Researcher: The target is a WYL domain-containing protein from Leucobacter aridicollis.

Target sequence: MTAIDASVHRAETFDLATTWRGLADEAERRRTTVEVHARCAPSGLNVLQAAVGTTLRVEPAASDGRIPVSFHAPSEYGIAGHLAGLVEWLEITSPPSVRDHLARIGAALSQRYDPA

Starting nanobody, numbered sequentially: QVQLQESGGGLVQAGGSLRVSCAASGRTVSDFAMAWFRQAPGKEREFLAAMLFDDIPLYGDSVRGRFTISRDYAKNSVDLQLDGLRPEDTAVYYCAAAEEGIVVVDPEEYDYWGQGTQVTVSS

Computed backbone of the complex, before any changes:
């Protein structure tokens, strides 16, 4: 069994519907954030700015043309779902918990939609 | 060291256009992330647009689609074209520069500032 089985074990470790509502309530009350570090394609910076707003930090481009960035986002529980939609432009470098969550989402998507 | 001087402000009717310019002296504009902010009376400085390293433009939500930032290497300037101006765009417009990575919308992250140019939009 693959990582999609771990994702399907949502009652044990990750129940997306229940977890999202609980995390959103807790984040709103505590105002907790996580600092995310990533590498962004230049063409994705405006999309990223619109999505993450006032905390976006931008560094000079790396030699391969990618832009090192960081931003603060609500609790890491919720952030990976939103970041998965930006994968075309954005590669997360830290924290490991966000990267691991993205990997689980990717495995779940592959299991659901990839016929092999 | 870089010195920044804004120009191009003035009085314009609603719906009109202006072009504000930020000339840099001492260093080339390509060495910096350059940004435009504005400040209306009684308000905090508001991020408008940045020309990031390697000529990457970013825009604030309130001005996206109406303002255009550009870099002019011949004049060593960063310009902001202001189109579709409204009375609420009335403010002092400031140019700022940073040599290193920055939180783009945060005025405290920018090391160098011009003196500002007044833009007034009449209804």
């Amino acid at each position: 069994m693959t990582a999609i089985d771990a994702s399907v074990h949502r009652a044990e470790t990750f129940d997306l519907a229940t977890t999202w509502r609980g995390l959103a309530d807790e984040a709103e009350r505590r105002r907790t954030t996580v600092e995310v570090h990533a590498r962004c394609a230049p063409s994705g910076l405006n999309v990223l700015q619109a999505a993450v707003g006032t905390t976006l930090r931008v560094e000079p481009a790396a030699s391969d043309g990618r832009i090192p960035v960081s931003f603060h986002a609500p609790s890491e529980y919720g952030i990976a779902g939103h970041l998965a939609g930006l994968v075309e432009w954005l590669e997360i470098t830290s924290p490991p918990s966000v990267r691991d969550h993205l990997a689980r989402i990717g495995a779940a998507l592959s299991q659901r939609y990839d016929p092999a | 060291q870089v010195q920044l001087q804004e120009s191009g402000g003035g009085l314009v009717q609603a719906g009109g256009s202006l072009r504000v310019s930020c000339a840099a002296s001492g260093r080339t504009v390509s060495d910096f992330a350059m940004a435009w902010f504005r400040q209306a009376p009684g308000k905090e400085r508001e991020f408008l647009a940045a020309m990031l390293f390697d000529d990457i433009p970013l825009y604030g939500d309130s001005v996206r689609g109406r303002f255009t930032i550009s870099r002019d290497y011949a004049k060593n300037s960063v310009d902001l074209q202001l189109d579709g101006l409204r009375p609420e765009d009335t403010a002092v417009y400031y140019c700022a520069a940073a040599e290193e990575g920055i939180v783009v919308v945060d005025p405290e992250e920018y090391d160098y500032w011009g003196q500002g140019t007044q833009v007034t939009v009449s209804s």

Modeller: All structures and effects on binding here are computed estimates, untested by experiment.

Researcher: Round one is G101V in the binder's CDR3, where the glycine makes a backbone hydrogen bond to target R57. Does it weaken or strengthen the grip?

Modeller: It greatly weakens the predicted grip, and no reliable binding pose emerges. The loop may need glycine's small size or its freedom to adopt unusual backbone angles.

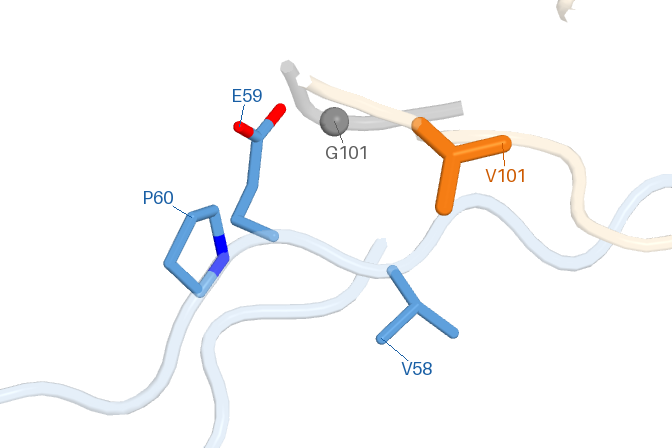
G101V overlaid on the earlier pose near target V58, E59 and P60, with the old side chain gray, the new one orange and target residues blue. Dashes in these pictures mark polar contacts in a single prediction; a bond that most other predictions lack is treated as absent in the text.

Researcher: Next door, binder I102 pairs backbone to backbone with target V58. Tell me if I102V compromises binding.

Modeller: It doesn't; predicted binding strengthens, and this becomes the incumbent. The backbone hydrogen bond persists, so the contacts don't explain the gain. Valine does keep the beta-branched shape that suits an extended backbone.

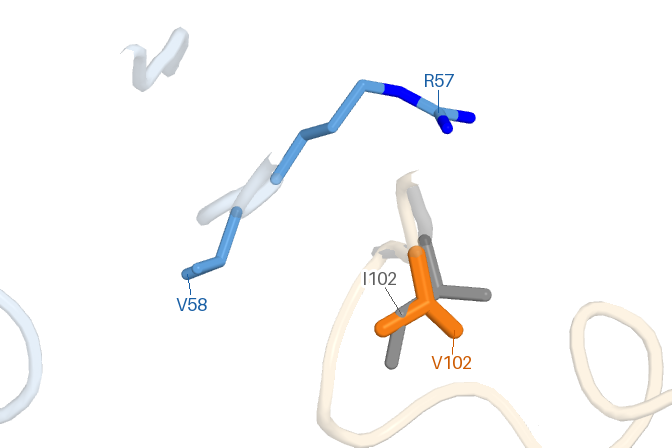
I102V beside target R57 and V58.

Researcher: In CDR2, binder I56 rests against P42 and L45 of a target helix. Estimate whether I56R improves, impairs or maintains binding.

Modeller: Likely impairs it. Arginine reaches the same two residues, but its charged tip is probably a poor match for their nonpolar side chains.

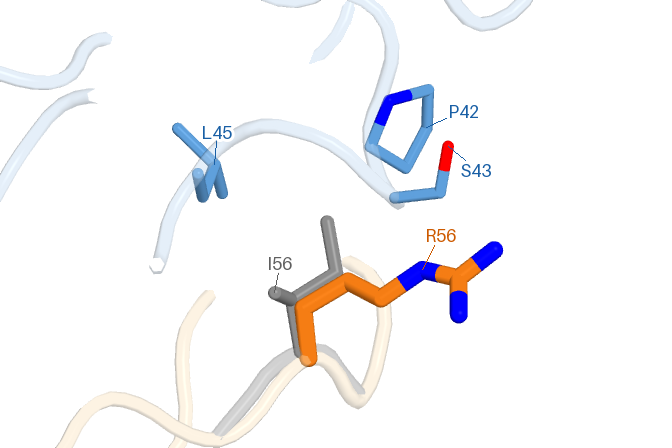
I56R near target P42, S43 and L45, with the old binder overlaid on the new pose.

Researcher: Would L52F/F53R/G101T be a step backward? Binder L52 contacts target V58, binder F53 lies against target E59 and P60, and the glycine bonds to target R57.

Modeller: Yes, predicted binding worsens sharply, with no dependable pose. Losing the glycine again is a plausible cause, but the three substitutions can't be separated here.

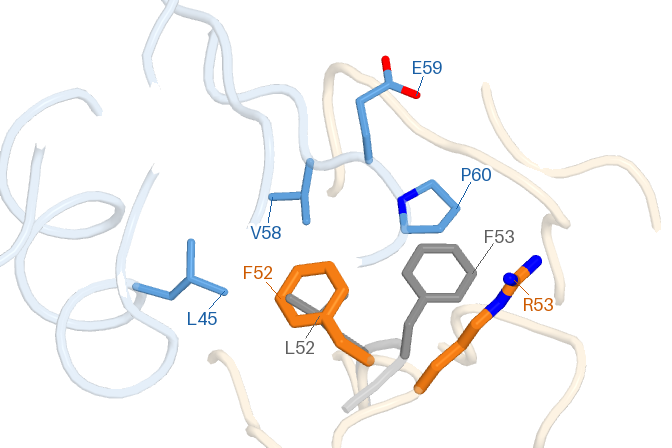
L52F and F53R overlaid on the earlier pose near target L45, V58, E59 and P60.

Researcher: Take V102A/V104A/E109S, all in CDR3. The valines pair with the backbone of target V58 and L56 respectively, binder V104 also packs against target V58, and binder E109 forms a salt bridge with target R57. Is this an improvement over the incumbent?

Modeller: No, it's a large predicted step backward, without a convincing pose. Alanine can make the same backbone bonds, but offers less packing and favors extended structure less. That and the missing charge could all contribute.

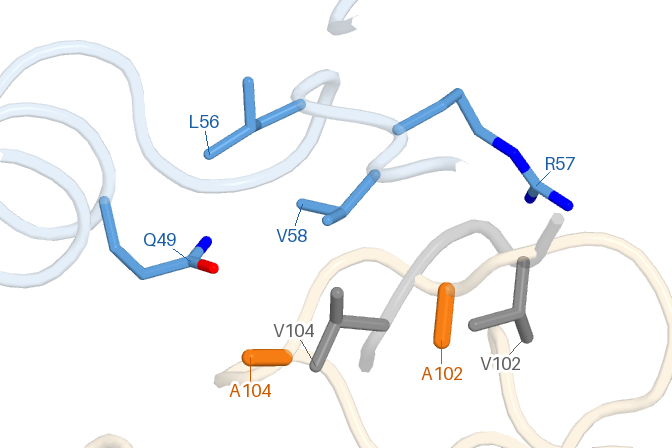
V102A and V104A near target Q49, L56, R57 and V58.

Researcher: Binder D54, in CDR2, only grazes target A61 and I67. Does D54L loosen or tighten the grip?

Modeller: It loosens the predicted grip, even though leucine now packs against target A61. The contacts don't account for this; perhaps aspartate suits the loop's shape or its exposure to water.

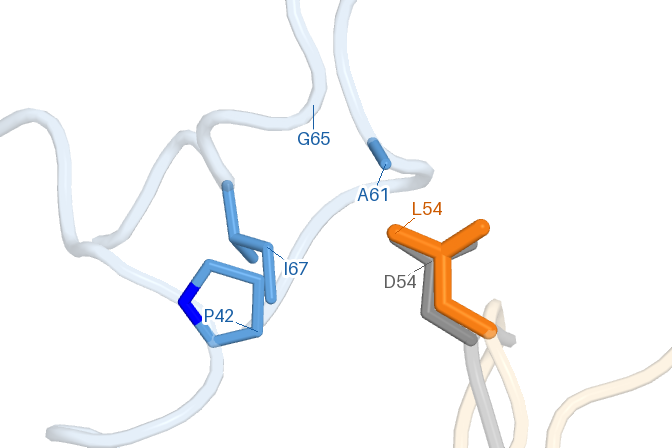
D54L near target P42, A61, G65 and I67.

Researcher: Tell me if L58W/Y59T/G101P compromises binding. Binder L58 sits on the target helix at L45, N46 and Q49, binder Y59 brushes target N46, and the glycine has its bond to target R57.

Modeller: Yes, predicted binding is severely compromised, and the pose is unresolved. Proline restricts the backbone and tryptophan adds considerable bulk, though neither can be blamed alone.

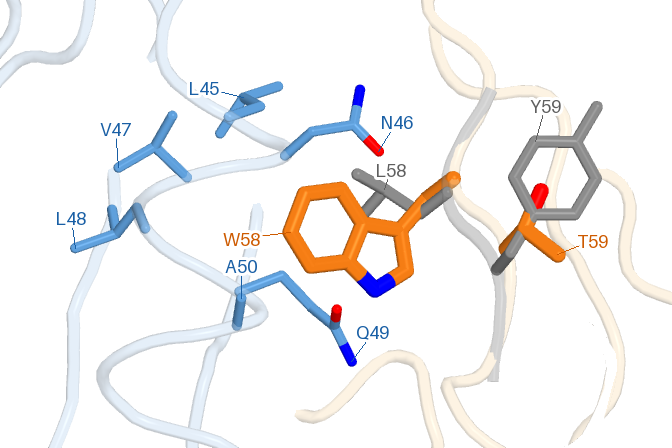
L58W and Y59T overlaid on the earlier pose along target L45 through A50.

Researcher: Estimate the effect of F53D/E100W/V104L. Binder F53 covers target E59 and P60, binder E100 hardly reaches target P60, and binder V104 bonds to target L56 while contacting target V58.

Modeller: It likely impairs binding greatly, leaving no credible pose. Aspartate removes an aromatic surface and may be repelled by target E59, but the other substitutions could matter too.

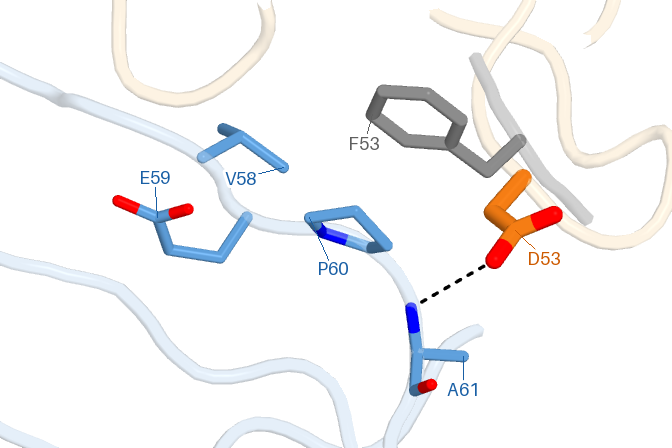
F53D near target V58, E59, P60 and A61.

Researcher: Would F53W alone be a step backward, given that the phenylalanine rests on target E59 and P60?

Modeller: No, a predicted step forward, and it joins I102V in the incumbent. Tryptophan keeps both contacts and adds target V58. Its broader ring probably covers more of this loop, and aromatic faces pack well against proline.

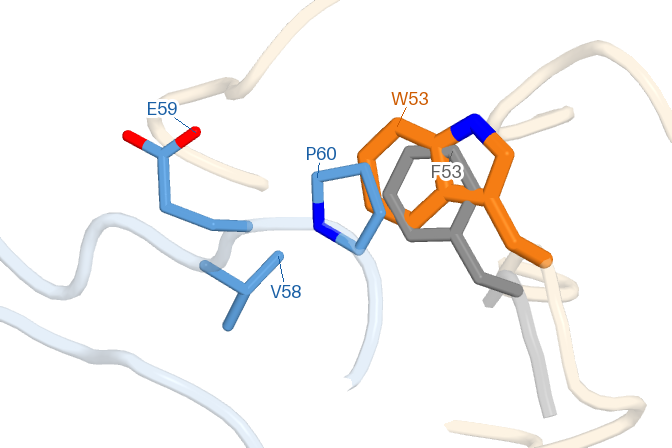
F53W beside target V58, E59 and P60.

Researcher: In this incumbent, binder L58 contacts target L45 and N46. Is L58V an improvement?

Modeller: No, it's a predicted step backward. Valine packs against target Q49 instead, while binder Y59 gains a backbone hydrogen bond to target N46. That apparently fails to compensate for the shorter side chain leaving target L45.

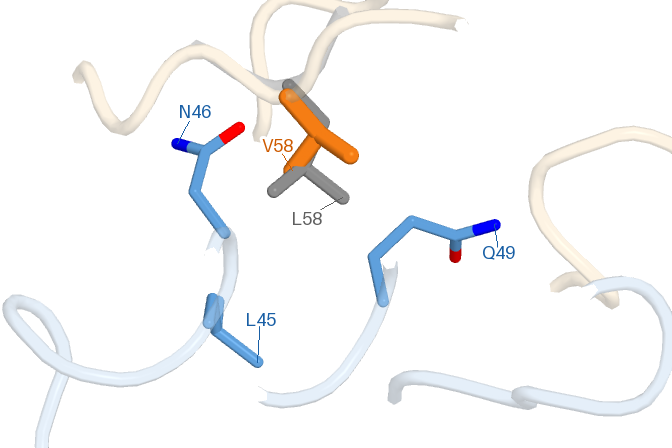
L58V near target L45, N46 and Q49.

Researcher: Does L58I/V102T/V103I weaken or strengthen the grip? The leucine contacts target L45 and N46, binder V102 pairs with target V58, and binder V103 lies against target T55 and R57.

Modeller: It weakens the predicted grip. Both CDR3 positions keep their contacts, while isoleucine at binder 58 shifts to target Q49, as valine did. Branching near the backbone may fit poorly there, although this round doesn't isolate it.

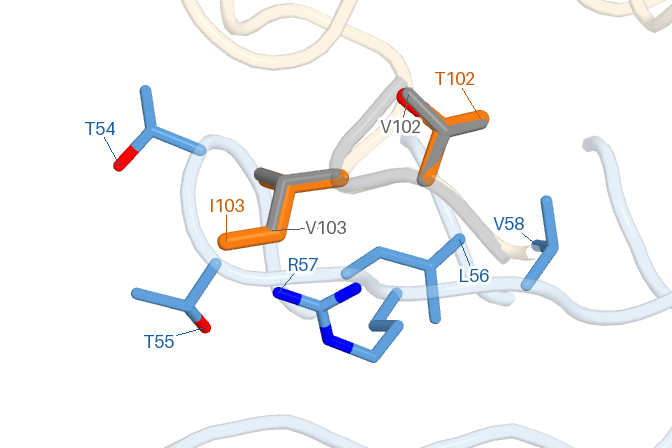
V102T and V103I along target T54 through V58.

Researcher: Tell me if V103S compromises binding, replacing the valine that packs against target T55 and R57.

Modeller: Yes, heavily, in the prediction. Serine makes only glancing contact with target T54, L56 and R57, and a new hydrogen bond from binder D54 to the backbone of target A61 doesn't rescue it. Valine probably supplies needed packing against the nonpolar parts of threonine and arginine.

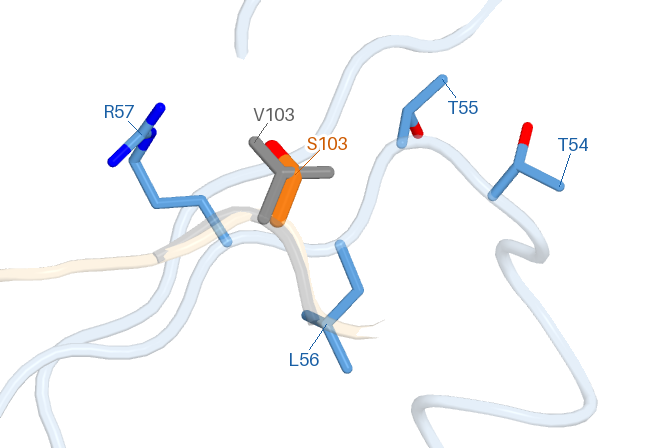
V103S near target T54, T55, L56 and R57.

Researcher: Estimate whether L58Y improves, impairs or maintains binding, in place of the leucine on target L45 and N46.

Modeller: It likely impairs binding severely, and no trustworthy pose is found. A rigid aromatic ring may be too bulky to settle against this helix.

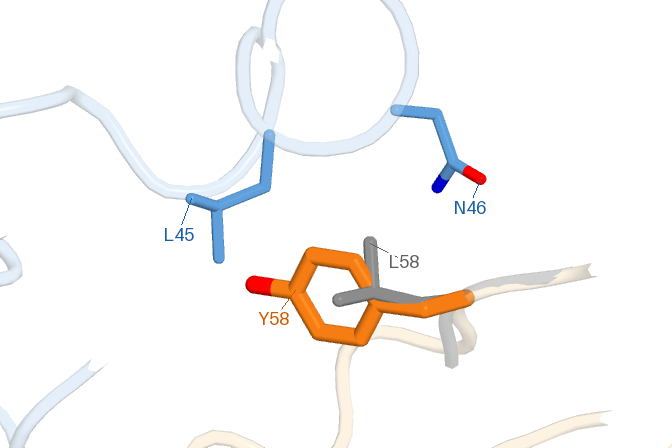
L58Y overlaid on the earlier pose near target L45 and N46.

Researcher: Would L58M/Y59W/V104I be a step backward? The leucine touches target L45 and N46, the tyrosine skims target N46, and the valine bonds to target L56 and packs against target V58.

Modeller: No, a predicted step forward, and all three enter the incumbent. Methionine spans target L45, N46 and Q49, perhaps because it is flexible and unbranched. Tryptophan packs against target N46 and makes a backbone hydrogen bond to it, while isoleucine preserves the valine's contacts. The credit belongs to the combination.

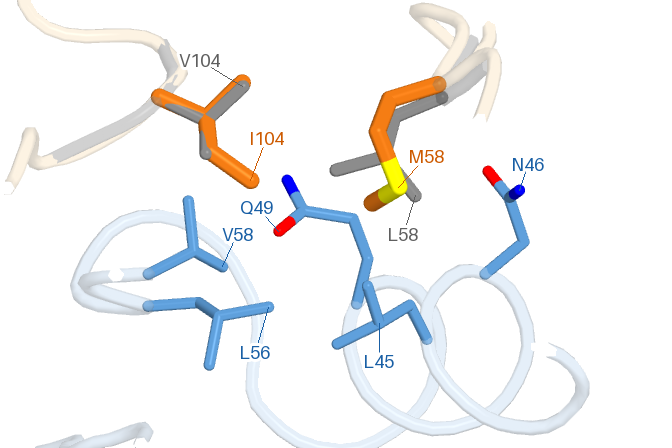
L58M and V104I near target L45, N46, Q49, L56 and V58.

Researcher: Is W53Y/D54Q/V103S an improvement over that incumbent? The tryptophan covers target V58, E59 and P60, the aspartate grazes target A61 and I67, and the valine contacts target T55 and R57.

Modeller: No, it's predicted to be far worse, with no reliable pose. V103S was already very costly alone, so this says little about the other two.

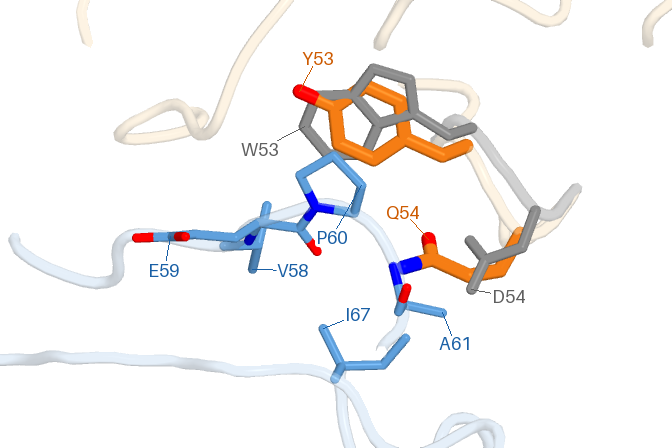
W53Y and D54Q overlaid on the earlier pose near target V58 through A61 and I67.

Researcher: Binder I104 pairs with the backbone of target L56 and packs against target V58. Does I104W loosen or tighten the grip?

Modeller: It loosens the predicted grip drastically, and the pose becomes uncertain. Tryptophan is probably too large to let the two backbones lie together.

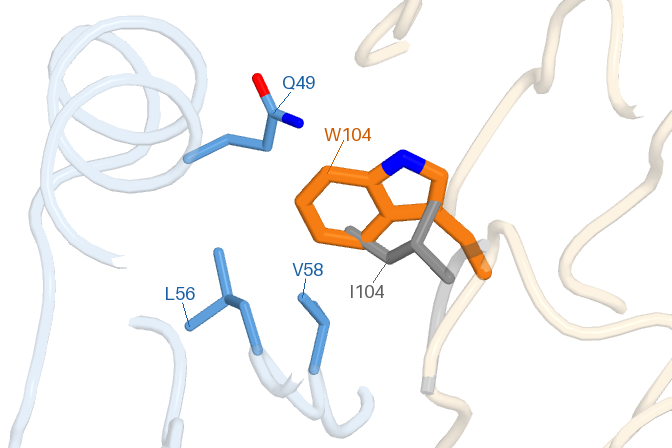
I104W near target Q49, L56 and V58.

Researcher: Tell me if L52F by itself compromises binding. That CDR2 leucine contacts target V58.

Modeller: Yes, predicted binding suffers greatly. Phenylalanine touches both L45 and V58 on the target, but binder W53 loses its contact with target V58. The added ring may crowd the interface and displace its neighbor.

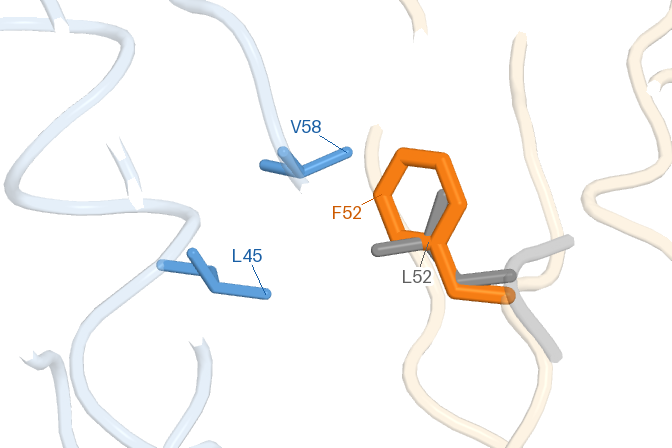
L52F beside target L45 and V58.

Researcher: Estimate what E109L does, replacing the glutamate that forms a salt bridge with target R57.

Modeller: It likely impairs binding. Leucine makes no lasting contact with the target, which suggests that the glutamate's value lies in its negative charge.

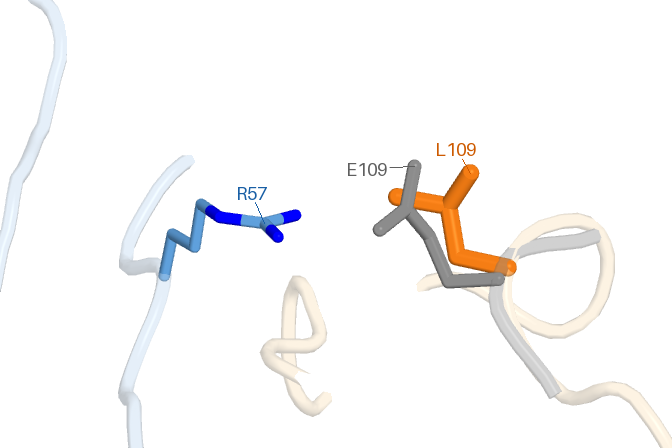
E109L near target R57.

Researcher: Would D54L be a step backward on the present incumbent? The aspartate still only brushes target A61 and I67.

Modeller: Yes, predicted binding worsens. Leucine again packs against target A61, so in both backgrounds an added nonpolar contact fails to pay off.

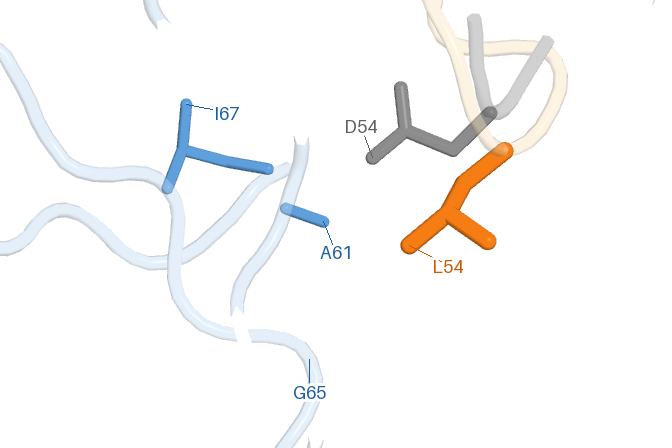
D54L near target A61, G65 and I67.

Researcher: Which design comes out best overall?

Modeller: The one carrying F53W/L58M/Y59W/I102V/V104I. It is predicted to bind far better than the start, with moderate confidence in the modelled interface.

Its sequence is: QVQLQESGGGLVQAGGSLRVSCAASGRTVSDFAMAWFRQAPGKEREFLAAMLWDDIPMWGDSVRGRFTISRDYAKNSVDLQLDGLRPEDTAVYYCAAAEEGVVIVDPEEYDYWGQGTQVTVSS

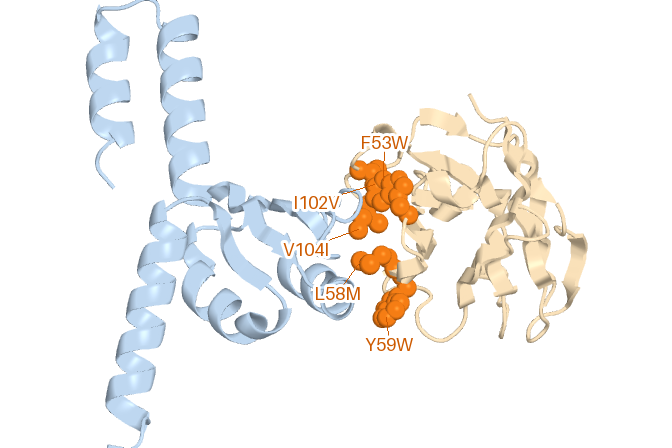
The final complex, with the target pale blue, the binder pale orange and side chains that differ from the start as orange spheres.

Researcher: What does this target want from a binder?

Modeller: The predictions favor a CDR3 that runs along the target's T54 to V58 loop, anchored by backbone hydrogen bonds from binder 101, 102 and 104. That means glycine at 101, valine at 102, nonpolar packing at 103 and a compact branched residue at 104. Binder V105 rests on target T54, though it is never varied, and an acidic residue at 109 answers target R57.

In CDR2, they favor leucine at 52 and a broad aromatic at 53 over target V58 to P60, with aspartate retained at 54. The target helix suits a nonpolar residue at binder 56 and leucine or methionine at 58. Binder P57 and W59 make backbone hydrogen bonds to target N46, though the tryptophan's own benefit is not isolated.

The predictions argue against aromatic bulk at binder 52, 58 and 104, against replacing the glycine at 101, and against arginine at 56, valine at 58, serine at 103 or leucine at 54 and 109. Extra contacts alone don't ensure better predicted binding; each side chain has to suit the space and chemistry around it.